Researcher: The starting design is a minibinder of 71 residues: MTQKELKELTPEIIKELLENGGNIDPEDFARRVKDAKKLDMINMQLTVMDHIDDQDILDKFYDLVMWAKAQ

Its target is CecR, an HTH-type transcriptional dual regulator from Enterobacteriaceae, possibly just one domain of it: MYLACAQWIADFIGEQFRPHAEEAERLFAQPQPDRAAIRELILRACRNMIKLLTQDDTVNLSKFISREQLSPTAAYHLVHEQVISPLHSHLTRLIAAWTGCDANDTRMILHTHALIGEILAFRLGKETILLRTGWTAFDEEKTELINQTVTCHIDLILQGLSQRSL

This is the structural model for those sequences.
């Protein structure tokens, strides 16, 4: 039963990102993918993550993933292999392609992980943000402010990494 | 089953229905699962697992959900 629920979760997450993954494959089939198109795919992946993490009906899914991260079972390995690892690797590849870095470099993987981490903080640290801002919930307007903040950080990261060695 | 009706199936209600010899109509449940949003089914499964400790009941619930998905 627990593994079957993990499979439902993996399928759901995978479907949220399938159109993005398909577009990225078409882009990377080109000899020299357009950097503006790469940036747009990075922004859309992060916007999709923010959308999933700011919805109230994904709270229990987030609790499941967080519990599995802290005490991994076969359920985490299922979700990791089917969706988490491919999505993490995919975002790493996009950032590496834009910045001219090696997607297999451990430091590039860590930069990607840190970006994912700042997005996760809006779910895991939601109460702190609500109290600090006086907000009562993440509605459409507030979710867009979060998206704009993360977009600013993505552009700073992309420029900084392209100008420096990892 | 609507999103509201699905969310109103508490773990206690599900436990009682399964203990009473499967008073849930399997074909009606299968139709409701087929019509439900995937996220609502995930939330129901997670809620049941958090509130029911009886593994035999959890196994019956899992079999019902997987049978319904296959229809």
């Amino acid at each position: 039963m627990y593994l079957a629920c993990a499979q439902w979760i993996a399928d759901f997450i995978g479907e949220q990102f399938r159109p993005h993954a398909e577009e990225a494959e078409r882009l990377f089939a080109q000899p020299q993918p357009d950097r503006a198109a790469i940036r747009e795919l990075i922004l859309r992946a992060c916007r999709n993550m923010i959308k999933l993490l700011t919805q109230d009906d994904t709270v229990n899914l987030s609790k499941f993933i967080s519990r599995e991260q802290l005490s991994p079972t076969a359920a985490y390995h299922l979700v990791h292999e089917q969706v988490i690892s491919p999505l993490h690797s995919h975002l790493t590849r996009l950032i590496a392609a834009w910045t001219g870095c090696d997607a297999n470099d451990t430091r590039m993987i860590l930069h990607t992980h840190a970006l994912i981490g700042e997005i996760l903080a809006f779910r895991l640290g939601k109460e702190t943000i609500l109290l600090r801002t006086g907000w009562t919930a993440f509605d459409e307007e507030k979710t867009e402010l979060i998206n704009q903040t993360v977009t600013c950080h993505i552009d700073l990261i992309l420029q900084g990494l392209s100008q420096r060695s990892l | 089953m609507t999103q509201k009706e699905l969310k109103e199936l508490t773990p206690e209600i599900i436990k009682e229905l399964l203990e009473n010899g499967g008073n849930i109509d399997p074909e009606d449940f299968a139709r409701r699962v087929k019509d439900a949003k995937k996220l609502d089914m995930i939330n129901m499964q997670l809620t049941v697992m958090d509130h029911i400790d009886d593994q035999d009941i959890l196994d019956k619930f899992y079999d019902l959900v997987m049978w319904a998905k296959a229809q």

How does the binder sit?

Modeller: The prediction cannot place it reliably on the target. All structures and binding outcomes here are computed, with no measured affinities behind them. Each step edits the best design so far, which we call the reference, and is compared with it.

Researcher: What does M66E do, in the binder's fourth helix?

Modeller: It is predicted to improve binding greatly, and it becomes the reference. The binder now has a defined pose, with its third and fourth helices against the target. E66 itself only grazes the target's W8, too little to explain such a gain. A polar side chain may simply suit this position better than methionine.

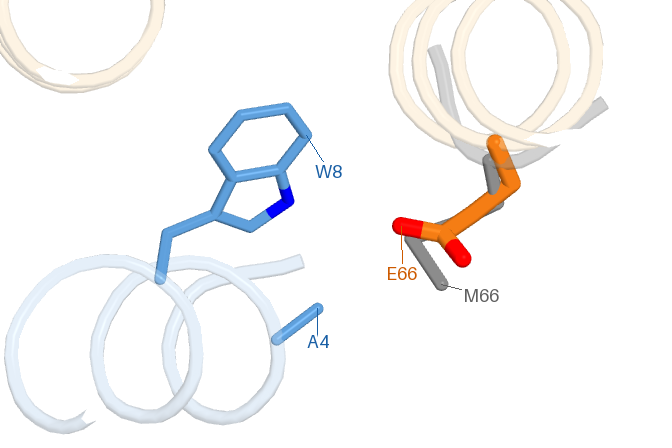
M66E near the target's A4 and W8, with the old side chain gray, the new one orange and target residues blue. These views use one predicted model apiece and draw its polar contacts as dashes; the text follows the consensus of the predictions, so the two can differ.

Researcher: What about K38Q/Q45I, both in the third helix?

Modeller: That variant is predicted to bind far more weakly, and its pose becomes uncertain. In the reference, K38 lies along the target's W8, D11, F12 and E15, forming a salt bridge with E15, while Q45 meets the target's M1, C5 and W8. Glutamine removes a charge and isoleucine adds a branch close to the backbone. Either could be responsible.

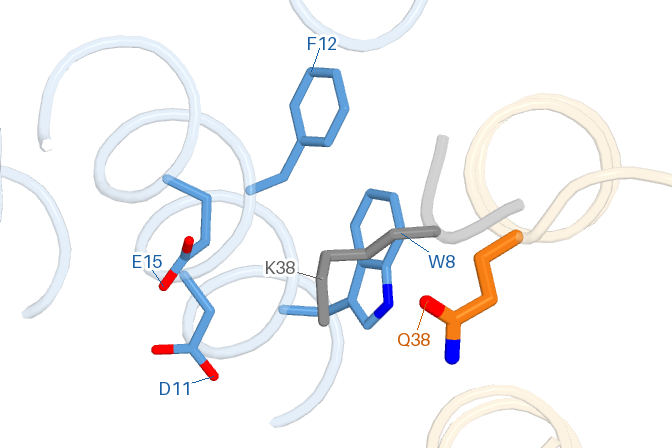
K38Q with the target's W8, D11, F12 and E15.

Researcher: And Q45M alone?

Modeller: It is predicted to impair binding severely. M45 keeps the target's C5 and W8 but loses M1. Methionine looks chemically reasonable for this nonpolar patch, so the trouble may be how it fits among its present neighbours.

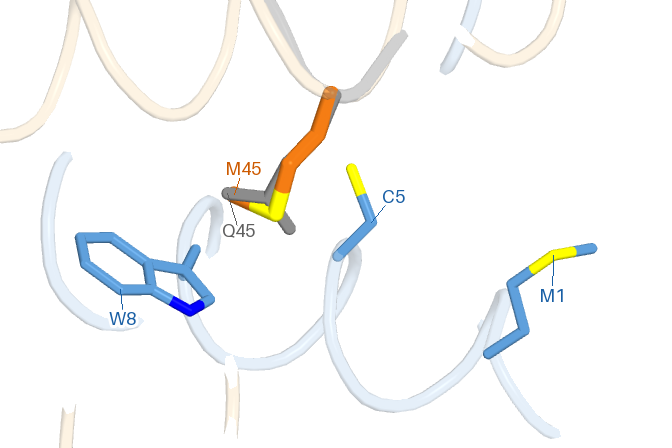
Q45M with the target's M1, C5 and W8.

Researcher: How does M49K/F61W/Y62M fare?

Modeller: It is predicted to bind much more weakly, with no reliable placement. In the reference these residues gather around the target's M1. M49, on the third helix, also reaches the target's Y2 and C5, and Y62, on the fourth, reaches its A4. A charge or a larger ring could disrupt this hydrophobic cluster, but the step doesn't separate the edits.

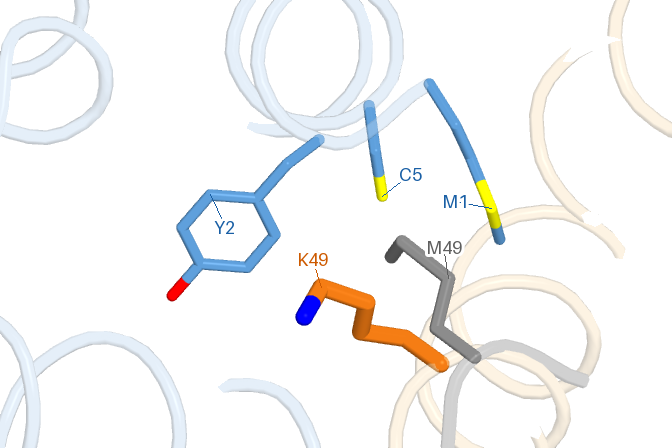
M49K with the target's M1, Y2 and C5.

Researcher: Back in the third helix, what comes of L39D/L46M?

Modeller: The pair is predicted to impair binding heavily, and the binder loses its defined position. L39 normally rests against the target's F12, D57 and T58, and L46 against its C5, N60 and F64. Aspartate would put a negative charge beside an aromatic ring and another acid, a plausible cost, though L46M may contribute.

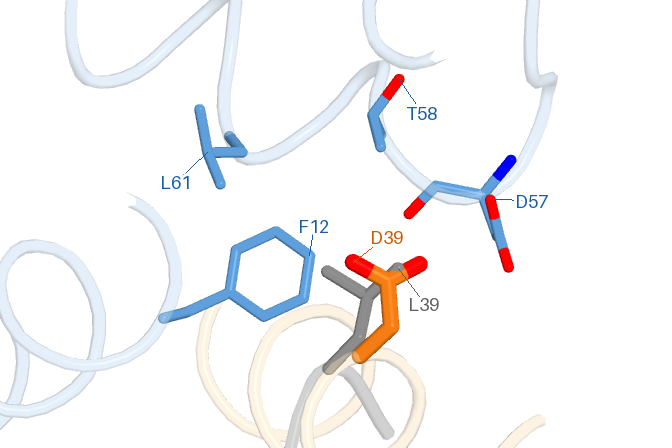
L39D overlaid on the reference's pose, with the target's F12, D57, T58 and L61.

Researcher: And L39M/F61R?

Modeller: This design is predicted to bind far more weakly, again without a trustworthy pose. Methionine keeps position 39 nonpolar but changes its shape, while arginine puts a charge where the binder's F61 meets the target's M1. Either could spoil the packing.

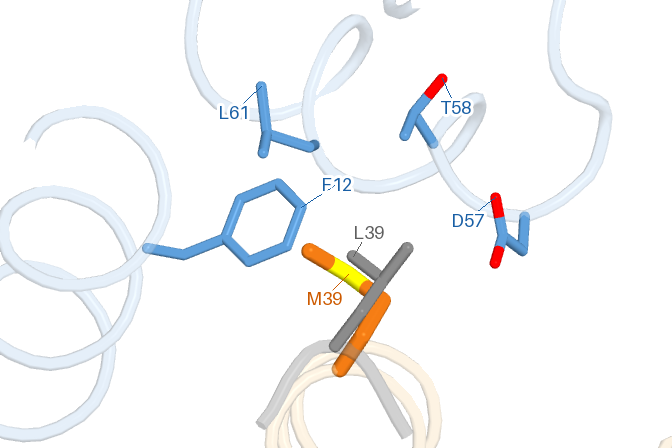
L39M with the target's F12, D57, T58 and L61.

Researcher: What happens with E27K/Q45M/Y62M?

Modeller: Together they are predicted to improve binding, and all three join the reference. Position 27, in the second helix, has no lasting target contact before or after. M45 touches the target's M1, C5 and W8, and M62 its M1 and A4, just as their predecessors do. The binder's Q3 also picks up the target's D57.

Since Q45M alone is strongly unfavorable, context matters. Perhaps replacing the tyrosine ring lets both methionines settle around the target's M1, but no single edit can take the credit.

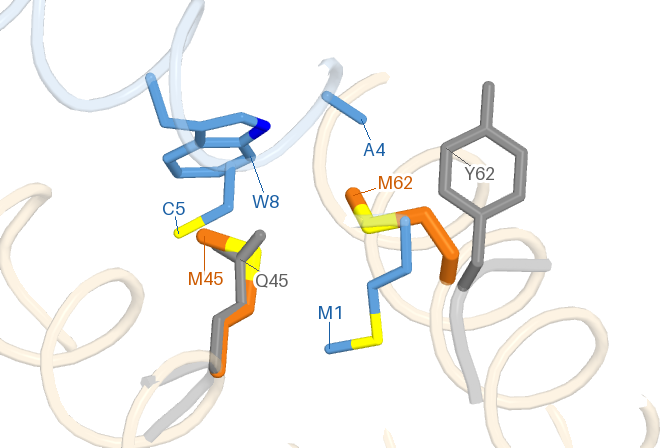
Q45M and Y62M with the target's M1, A4, C5 and W8.

Researcher: From there, what does K38L/N43K/L58K do?

Modeller: It is predicted to impair binding sharply. L38 keeps the target's W8, D11 and F12 but loses E15 and the salt bridge. In the third helix, N43's hydrogen bond to the backbone of the target's D57 gives way to a lysine that only brushes D57 and N60. K58, in the fourth helix, still meets the target's M1, as leucine does.

The binder's K69 gains a salt bridge with the target's D11, while its Q3 leaves D57. The lost polar interactions may matter, but I can't divide the blame.

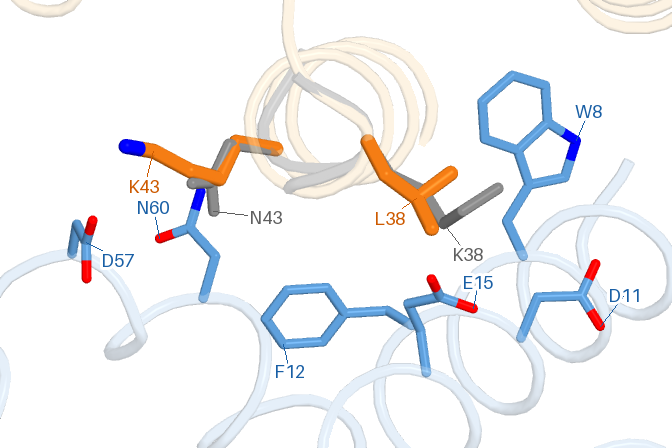
K38L and N43K with the target's W8, D11, F12, E15, D57 and N60.

Researcher: How about L58P/M62A in the fourth helix?

Modeller: The result is predicted to bind much more weakly. Both positions still touch the target's M1, but A62 no longer reaches its A4, and the binder's Q3 loses D57. Alanine offers less packing surface and proline can distort a helix, so both are suspects.

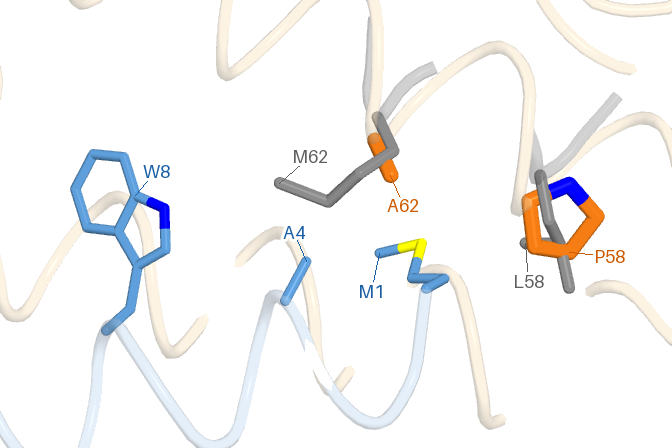
M62A and L58P with the target's M1, A4 and W8.

Researcher: What is the outcome of I42Q/L58E/K69G?

Modeller: It is predicted to impair binding greatly, leaving the pose unresolved. The reference's I42, on the third helix, nestles against the target's W8, I9 and F12, a greasy patch that probably suits an amide poorly. The other edits put an acid beside the target's M1 and remove a fourth-helix side chain lying against its W8. Their separate costs are unknown.

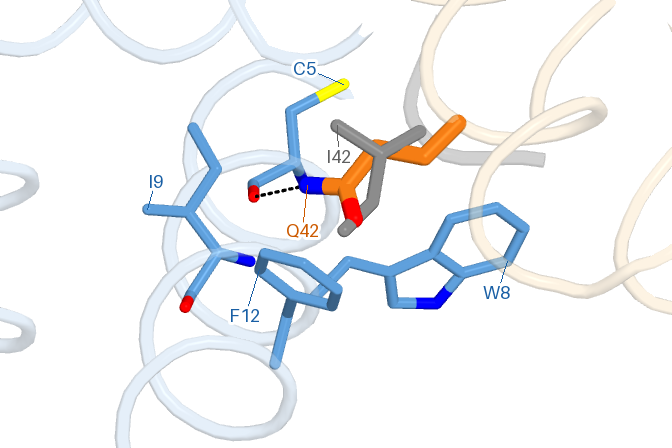
I42Q with the target's C5, W8, I9 and F12.

Researcher: And M41F/V48T, in the third helix?

Modeller: That design is predicted to bind far more weakly. F41 meets the target's W8 as methionine does, and T48 gives up valine's faint contact with the target's M1. The binder's N43 gains a hydrogen bond to N60, while its Q3 loses D57. These modest shifts don't readily explain so large a drop.

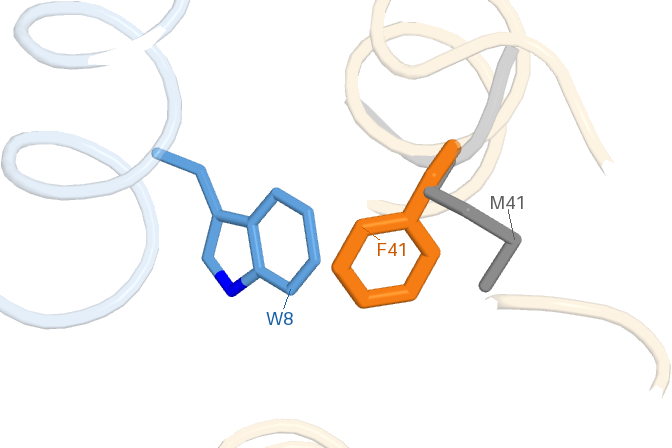
M41F with the target's W8.

Researcher: What does E66Q change?

Modeller: Predicted binding is about the same, so the reference keeps glutamate. In the current reference, E66 hydrogen-bonds to the target's W8, whereas Q66 only skims its A4 and W8. Neither that bond nor the negative charge seems essential.

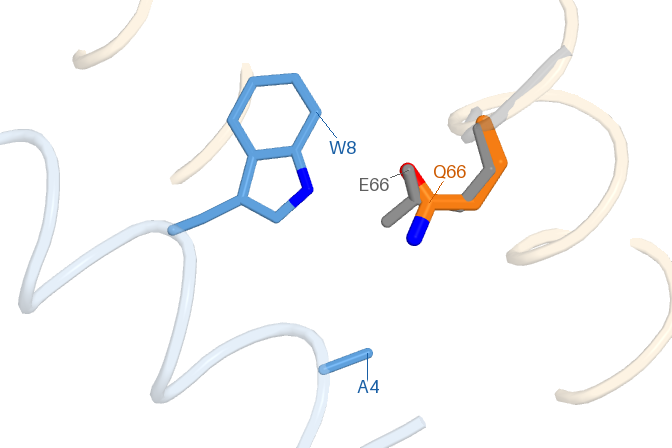
E66Q with the target's A4 and W8.

Researcher: What about L39D by itself?

Modeller: It is predicted to impair binding severely, and no dependable pose remains. The leucine it replaces lies against the target's F12 and D57. This isolates the edit: aspartate is enough to do the damage, probably through lost nonpolar packing and perhaps repulsion from D57.

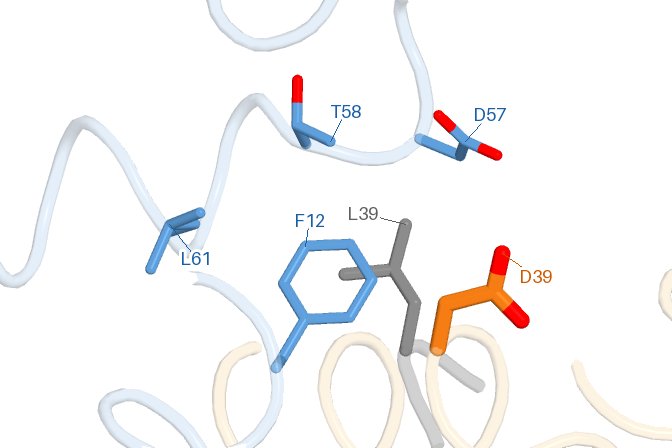
L39D with the target's F12, D57, T58 and L61.

Researcher: How does L39N/M41I turn out?

Modeller: It is predicted to bind much more weakly and cannot be placed with confidence. Asparagine is uncharged but still polar beside the target's F12, while isoleucine reshapes the side chain that meets its W8. Either or both may hurt.

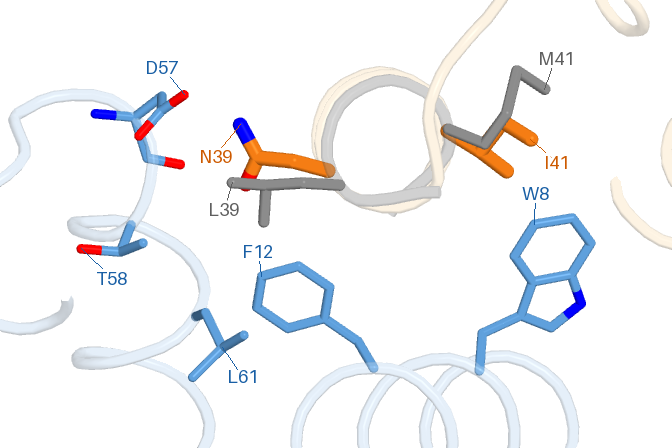
L39N and M41I overlaid on the reference's pose, with the target's W8, F12, D57, T58 and L61.

Researcher: And L39Y/M62L?

Modeller: These edits are predicted to impair binding heavily, with the pose again in doubt. Tyrosine may be too bulky next to the target's F12 and D57, and branched leucine may fit its M1 and A4 less well than flexible methionine. The effects can't be separated.

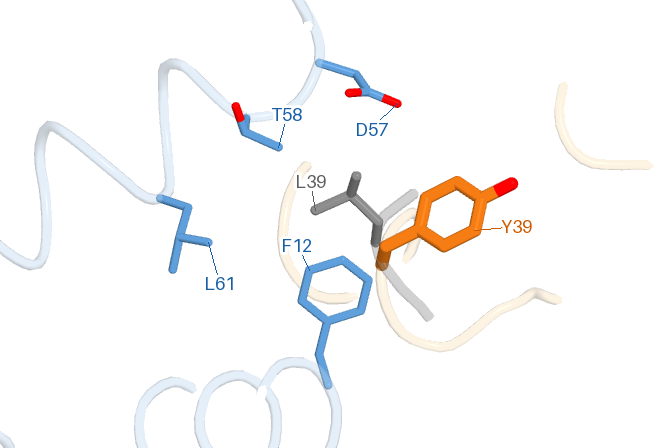
L39Y with the target's F12, D57, T58 and L61.

Researcher: What does L39Q do alone?

Modeller: The variant is predicted to bind far more weakly and has no settled position. Glutamine is neutral, so repulsion from the target's D57 cannot be the whole story here. Taken together, the variants suggest that this spot by the target's F12 favors both leucine's nonpolar character and its shape.

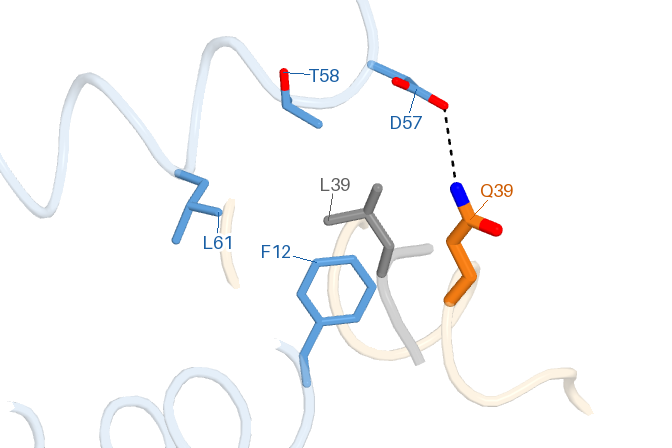
L39Q with the target's F12, D57, T58 and L61.

Researcher: What about K38R?

Modeller: It is predicted to leave binding essentially unchanged, and lysine stays. R38 still lies along the target's W8, D11 and F12, trading the E15 salt bridge for a hydrogen bond to D11's backbone. That particular bridge therefore seems replaceable, at least by another long, basic side chain.

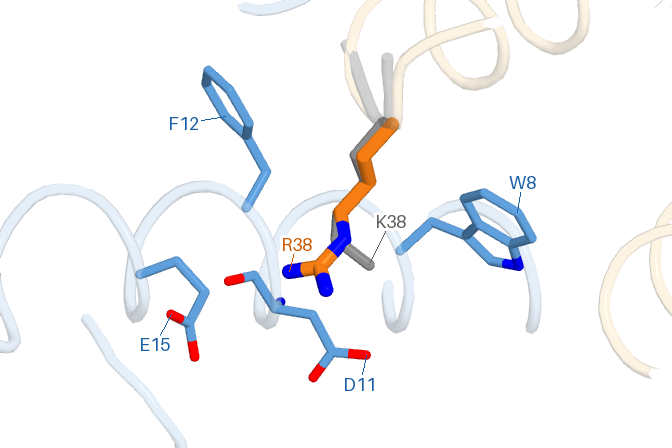
K38R with the target's W8, D11, F12 and E15.

Researcher: And K37S/W67F?

Modeller: This design is predicted to bind more tightly and becomes the reference. Position 37 is in a loop just before the third helix, and position 67 is in the fourth. Neither holds a target contact before or after, and the binder's Q3 loses D57. The contacts don't explain the gain, which might come indirectly from the binder's own fold.

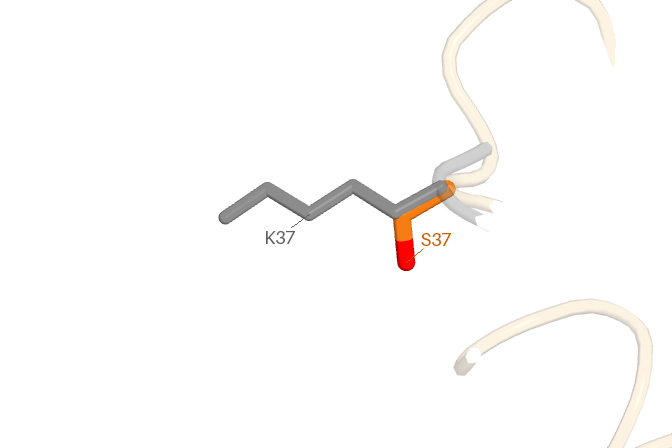
K37S, with no target residue close enough to be drawn.

Researcher: Which design is best overall?

Modeller: The one carrying E27K/K37S/Q45M/Y62M/M66E/W67F: MTQKELKELTPEIIKELLENGGNIDPKDFARRVKDASKLDMINMMLTVMDHIDDQDILDKFMDLVEFAKAQ

It is predicted to bind far more tightly than the starting design, and its modelled interface is confident.

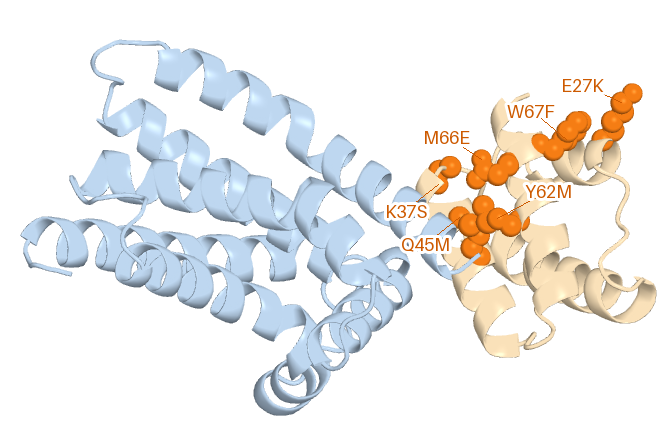
The final complex, with the target pale blue, the binder pale orange and the side chains that differ from the start as orange spheres.

Researcher: So what does this target want from a binder?

Modeller: The predictions favor two helices covering the largely nonpolar surface from the target's M1 to F12. On the binder's third helix, L39 and I42 meet the target's F12, M41 and I42 its W8, and M45, L46 and M49 its C5. On the fourth, L58, F61 and M62 surround the target's M1, while V65 and K69 flank its W8. These positions appear to need well-fitting hydrophobic surface, with methionine at 45 favored only alongside E27K/Y62M.

Among the polar contacts, the predictions favor lysine or arginine at binder position 38, near the target's D11 and E15, and glutamate or glutamine at 66, by its W8. The binder's N43 is probably worth keeping for its hydrogen bond to the backbone of the target's D57.

The clearest thing to avoid is a polar replacement for the binder's L39. The predictions also disfavor adding charge around the target's M1, or shrinking or enlarging the packed side chains, though that evidence comes from combined edits.